Biochemist: The target is a tRNA methyltransferase from Bacillales, possibly just one domain of it. The binder is an antibody Fv, with heavy chain HC and light chain LC, each numbered sequentially. How does the starting design sit?
Target: MKIFENIINHKVSTITTEELLKYAKQFQISINQTQAKQIANYLRGKQVNIFQDSERSKIIKEIAKIAGPDTAREVNKLFMQFTK
Starting design, HC then LC: VH: QVQLVQSGAEVKKPGASVKVSCKASGYTSTPTLFHWVRQAPGQGLEWMGYILYPIDYVEYNQKFKDRVTMTRDTSTSTVYMELSSLRSEDTAVYYCARLFVLRQDKLYWGQGTLVTVSS VL: DVVMTQSPLSLPVTLGQPASISCRSSQSLLDDDGDYSLHWFQQRPGQSPRRLIYKASNRDSGVPDRFSGSGSGTDFTLKISRVEAEDVGVYYCSQFSLKGTTFGGGTKVEIK

Structural biologist: Everything here is computed, not measured: the structures are predicted, and the verdicts on binding are read from those predictions. In the model, HC does most of the work. P31 and P54 pack on target F82, and P54's backbone also hydrogen-bonds to target Q26. L52 and Y57 cover target I7, while D56 forms a salt bridge with target K22. The third heavy loop reaches target M1, F4 and the C-terminal T83 and K84. LC adds D33 at target K2, F96 at target F4, and L98 at target I3 and I7.

Biochemist: Start in CDR-H2 with HC P54Y. P54 packs on target F27 and F82 and holds Q26 through its backbone. Would this design be a stronger or a weaker candidate?

Structural biologist: Weaker, by prediction, so P54 stays. The model can't place Y54 with confidence, so there are no new contacts to read. Tyrosine is much larger than proline and may not fit between those aromatics.

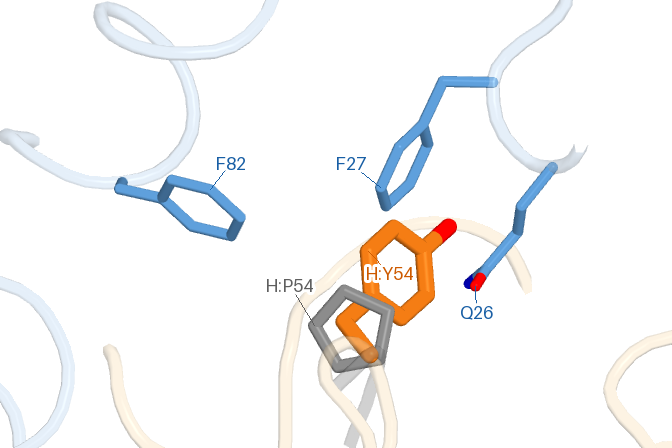
HC P54Y, with the old side chain gray, the new one orange, and target Q26, F27 and F82 blue. These views use one predicted model apiece and draw its polar contacts as dashes; the description keeps to bonds found in a majority of the models.

Biochemist: Next, HC P54R/LC D33K/LC S97F. LC D33 hydrogen-bonds to the backbone of target K2 and packs against it; S97, in CDR-L3, only grazes target I3. Does this combination impair binding?

Structural biologist: Yes, binding is predicted to be impaired, and the running best is unchanged. Again the pose is too uncertain to give contacts. One plausible problem is D33K, which sets a lysine beside target K2, like charge against like. The three swaps come together, though, so none can be blamed alone.

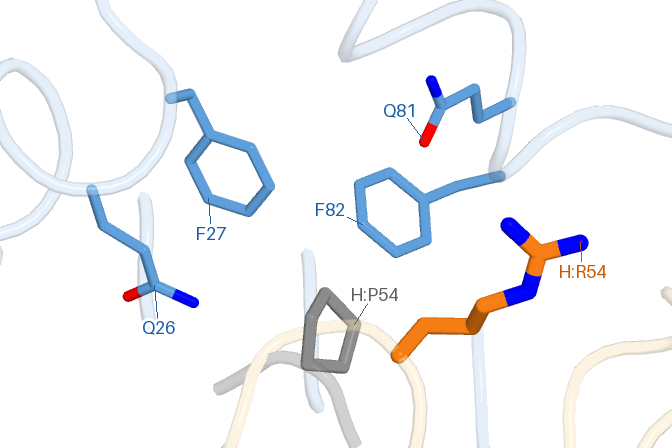
HC P54R from the triple swap, with target Q26, F27, Q81 and F82.

Biochemist: HC D56V, then. D56 makes the salt bridge with target K22 and a hydrogen bond to target Y23. What does the swap do to affinity?

Structural biologist: It lowers it, according to the prediction, and D56 is kept. V56 has no reliable placement, but the chemistry is suggestive: valine has neither the charge to pair with K22 nor a polar group to offer Y23.

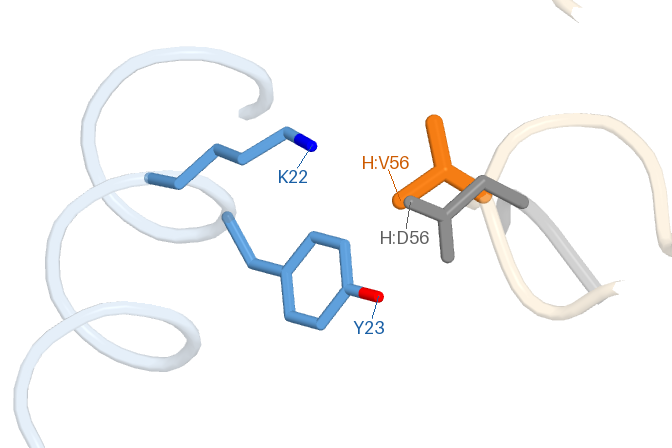
HC D56V, with target K22 and Y23.

Biochemist: Now HC S29T/L33R/R103A. In CDR-H1, S29 hydrogen-bonds to target Q81 and L33 packs on target F4. R103, in CDR-H3, has no lasting contact. Upgrade or downgrade?

Structural biologist: A predicted downgrade, not carried forward. The new side chains can't be located confidently. L33R may hurt by bringing a positive charge to a greasy spot beside F4, but nothing separates it from its two companions.

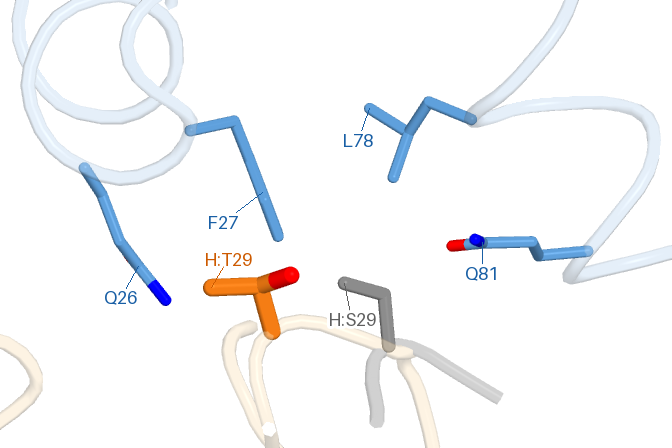
HC S29T from the triple swap, with target Q26, F27, L78 and Q81.

Biochemist: HC S29H/HC Y50D/LC F96L revisits S29 and its bond to target Q81. Y50 brushes target I7, and LC F96 packs on target F4. Does this design bind more tightly than the running best?

Structural biologist: No, less tightly, the model predicts, so the starting design remains the running best. There is no dependable pose for the new residues. Y50D would put a charge next to greasy I7, a likely cost, though the swaps can't be told apart.

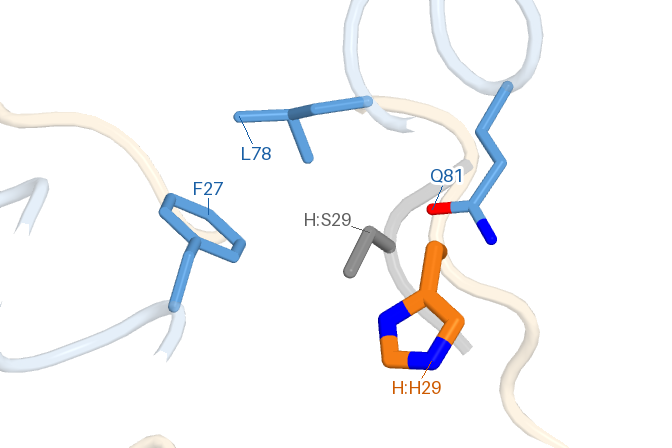
HC S29H from the triple swap, with target F27, L78 and Q81.

Biochemist: LC F96M changes that CDR-L3 phenylalanine on its own, taking its ring off target F4. Stronger or weaker?

Structural biologist: Stronger, and by a large margin in the prediction; M96 is carried forward. Oddly, M96 itself has no steady contact with the target. Its neighbours rearrange: HC L102 and LC L98 now pack on target F4, and LC K99 on target I3. In exchange, HC L52 leaves I7, L102 leaves T83 and Q104 leaves M1. The shift toward F4 may help, but these contacts don't explain so large a gain.

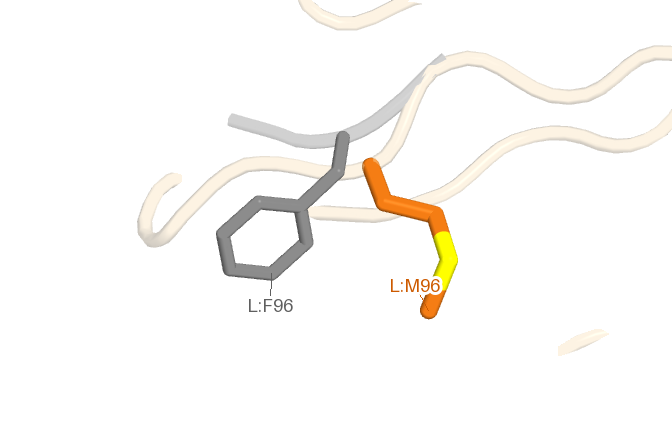
LC F96M, the old binder laid onto the new pose, with no target residue close enough to be drawn.

Biochemist: On that new background, take HC Y53T/HC I55Y/LC K99L. Y53 has no steady contact, I55 packs on target Y23 and F82, and K99 lies on target I3. Is binding impaired?

Structural biologist: Yes, badly, in the prediction, and none of the three is kept. The altered residues have no trustworthy pose. I55Y may be part of it, since tyrosine is bulkier and more polar than the isoleucine tucked between Y23 and F82, but the trio can't be untangled.

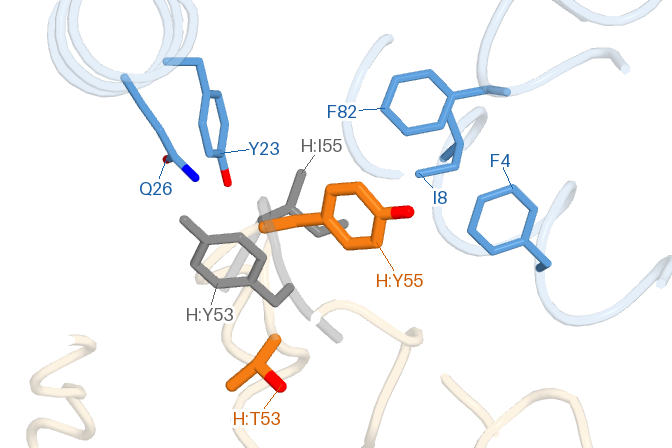
HC I55Y and Y53T, with target F4, I8, Y23, Q26 and F82.

Biochemist: HC V101Y/LC D32Y/LC K99Y. V101 packs on target F4, LC D32 skims target K2, and K99 is still on target I3. What happens to affinity?

Structural biologist: It drops a long way, by prediction, so the running best stands. Y101 gains ground, touching target M1, F4 and T83, but LC Y32 and Y99 hold nothing steadily. The whole pose shifts. HC L33 picks up F4 and I7, and Y50 picks up I7, while S29 loses Q81, R72 loses Q26 and D56 loses its salt bridge with K22. Losing those polar anchors probably outweighs the added greasy contact.

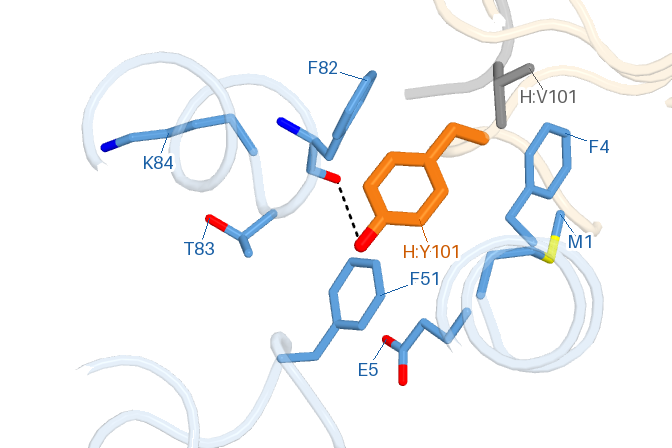
HC V101Y from the triple swap, with target M1, F4, E5, F51, F82, T83 and K84.

Biochemist: Then HC V101P alone, at the same spot on target F4. An upgrade or a downgrade?

Structural biologist: A downgrade, the prediction says, and V101 stays. P101 still packs on F4, and LC L98 even gains target M1. HC L102 does lose target F82, which may matter, but the contacts don't settle the question.

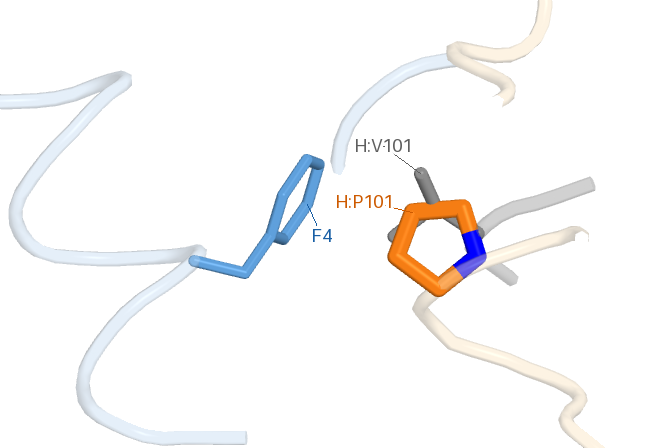
HC V101P, with target F4.

Biochemist: HC T32S is a small trim in CDR-H1, at a residue with no steady target contact. Does it bind more tightly than the running best?

Structural biologist: No, far less tightly, if the prediction holds, so T32 is retained. S32 doesn't touch the target either, and no other contact changes. Nothing at the interface accounts for the drop.

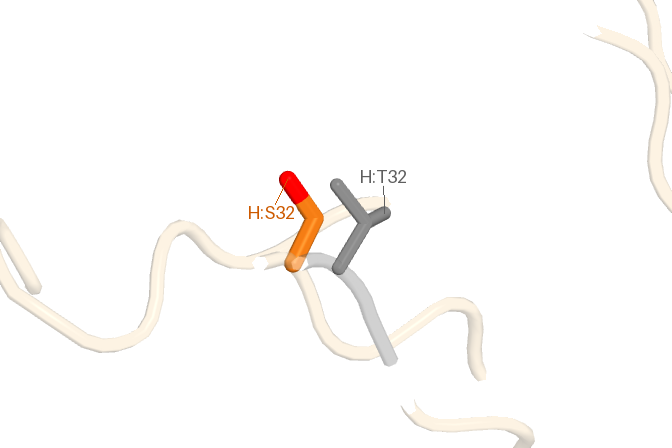
HC T32S, with no target residue close enough to be drawn.

Biochemist: HC V101P/HC D105E/LC M96F brings P101 back and returns LC 96 to phenylalanine. V101 packs on target F4; D105 and M96 touch nothing steadily. Stronger or weaker?

Structural biologist: Stronger, by prediction, and all three swaps are carried forward. P101 now packs on target M1 and F4, E105 on M1, and F96 on M1 and I3 rather than on F4 as it did at the start. HC L99 joins them on M1, Y50 reaches I7 and I55 reaches F27. S29 gives up Q81, T74 gives up Q26 and LC L98 gives up F4. The likely benefit is a fuller greasy cover over M1. V101P is predicted to cost binding when made alone, so its value seems to depend on its surroundings.

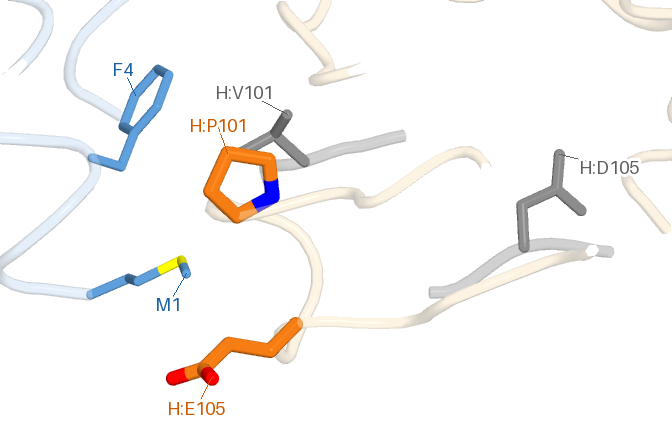
HC V101P and D105E from the triple swap, with target M1 and F4.

Biochemist: HC P54H/HC P101F/LC S97W. P54 still has Q26, F27 and F82, P101 has M1 and F4, and S97 just grazes I3. Is binding impaired?

Structural biologist: Yes, severely, in the prediction, and the running best is untouched. F101 does add target I3 to M1 and F4, but W97 still only grazes I3, and H54 merely skims Q26 and F27. Around them, I55 trades Y23 for F82, LC L98 finds H10, P31 loses F82 and D56 loses its hydrogen bond to Y23. The weakened hold at position 54 is a reasonable suspect, not a proven one.

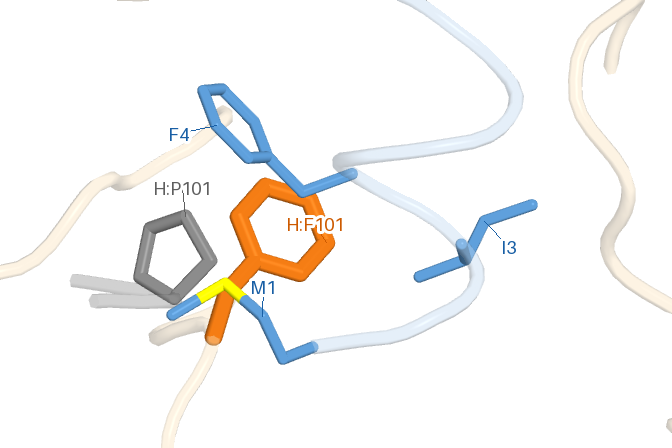
HC P101F from the triple swap, with target M1, I3 and F4.

Biochemist: HC T32S/LC D32E/LC L98D. HC T32 touches nothing steadily, LC D32 skims target K2, and L98 packs on target I7. What does this do to affinity?

Structural biologist: It raises it, by prediction, and the three swaps join the running best. LC E32 now packs on target K2, where its negative charge plausibly suits the lysine. D98 only skims I3, and HC S32 still touches nothing. Elsewhere, HC P31 gains Q81, L52 gains I7 and I55 gains F82, while LC D33 stops packing on K2 but keeps its hydrogen bond. T32S is predicted to be harmful alone on an earlier background, so the gain belongs to the set.

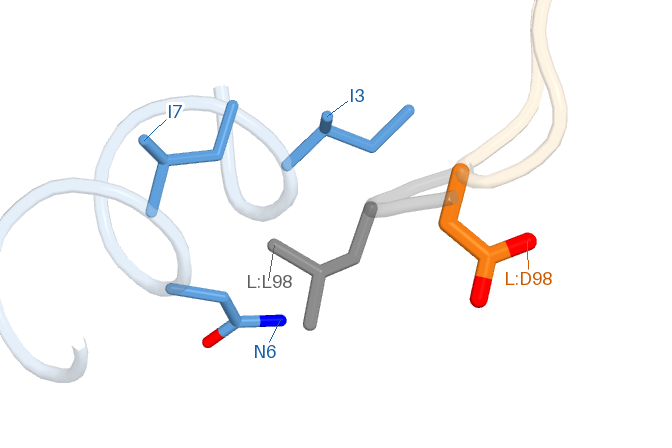
LC L98D from the triple swap, with target I3, N6 and I7.

Biochemist: HC L52I/HC L99W/LC F96L. L52 packs on target F4 and I7, L99 on M1, and F96 on M1 and I3. Upgrade or downgrade?

Structural biologist: A steep downgrade, by prediction, and nothing is kept. I52 holds only I7, W99 barely meets M1 and L96 barely meets I3. P101 also leaves M1, though L33 gains F4. The thinner greasy cover over M1 probably hurts, whichever swap starts it.

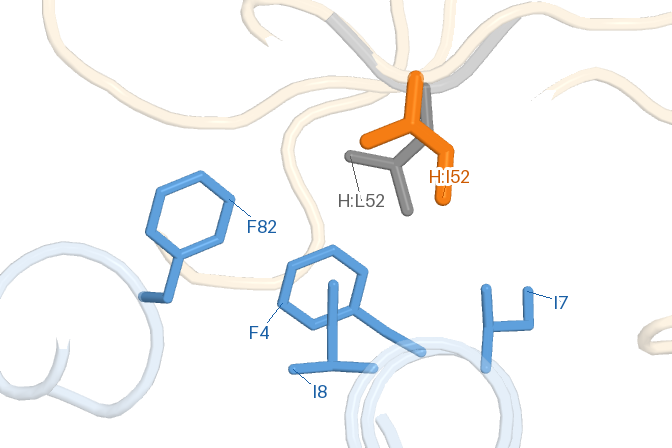
HC L52I from the triple swap, with target F4, I7, I8 and F82.

Biochemist: HC S29Y/P31M/Y57M. S29 just brushes target Q81, P31 packs on F4, Q81 and F82, and Y57 on I7. Does it bind more tightly?

Structural biologist: No, less tightly, as predicted, so the running best stays. Yet the new residues touch more: Y29 meets F27, Q81 and F82; M31 meets F4, I8, F51 and F82, with a backbone-to-backbone hydrogen bond to F82; and M57 meets I7 and K11. T30 also bonds to the backbone of K84, and L33 gains F4. Against that, L52 swaps I7 for I8, and I55 and L102 both lose F82. Those losses may count, but the contacts don't really explain the result.

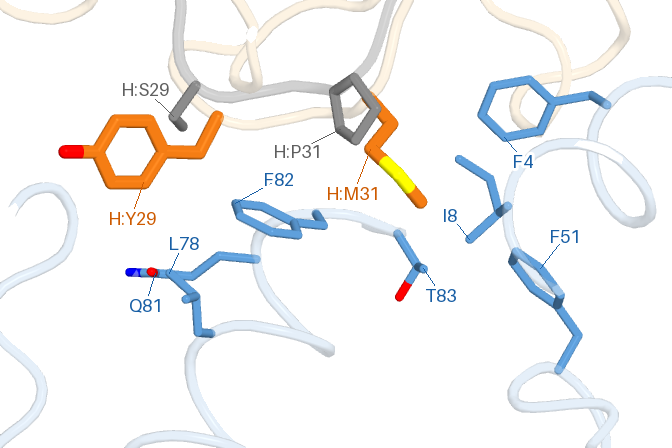
HC P31M and S29Y from the triple swap, with target F4, I8, F51, L78, Q81, F82 and T83.

Biochemist: So which design comes out on top?

Structural biologist: The one carrying HC T32S/V101P/D105E and LC D32E/L98D, with LC 96 back to its original phenylalanine. It is predicted to be far better than the start, with a confident modelled interface.
Final design, HC then LC: VH: QVQLVQSGAEVKKPGASVKVSCKASGYTSTPSLFHWVRQAPGQGLEWMGYILYPIDYVEYNQKFKDRVTMTRDTSTSTVYMELSSLRSEDTAVYYCARLFPLRQEKLYWGQGTLVTVSS VL: DVVMTQSPLSLPVTLGQPASISCRSSQSLLDEDGDYSLHWFQQRPGQSPRRLIYKASNRDSGVPDRFSGSGSGTDFTLKISRVEAEDVGVYYCSQFSDKGTTFGGGTKVEIK

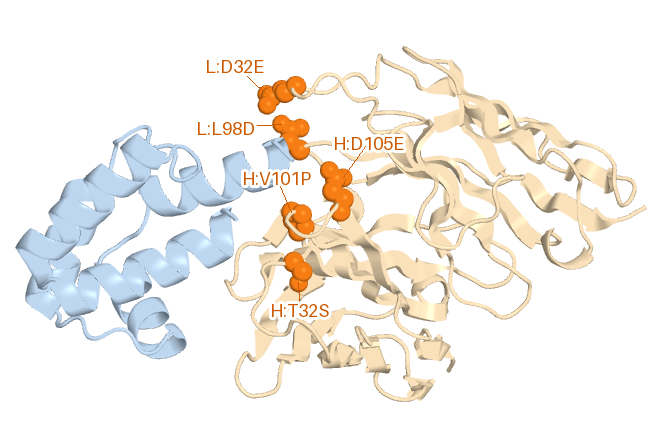
The whole final complex, target pale blue and binder pale orange, with side chains that differ from the start as orange spheres.

Biochemist: What does this target want from a binder?

Structural biologist: The predictions favor a greasy surface with acids at its edges. On HC, keep P54: tyrosine alone is predicted to weaken binding, and arginine and histidine appear only in sets that do worse. Keep an acid at D56 for target K22. Keep L52, I55 and L99 as greasy side chains over F4, I7, F82 and M1, though their replacements are tested only in company.

Biochemist: And the positions that depend on context?

Structural biologist: HC P101 works beside E105 and LC F96, but not alone on the earlier background. At LC 96, methionine helps the starting design and phenylalanine belongs to a later gain, while leucine appears only in weaker sets. On LC, acids at 32 and 33 suit target K2. Avoid lysine there, charge against the greasy patch, and bulk at HC 54. And don't judge a swap by how much it touches: HC T32S changes no contact, yet its predicted effect is large.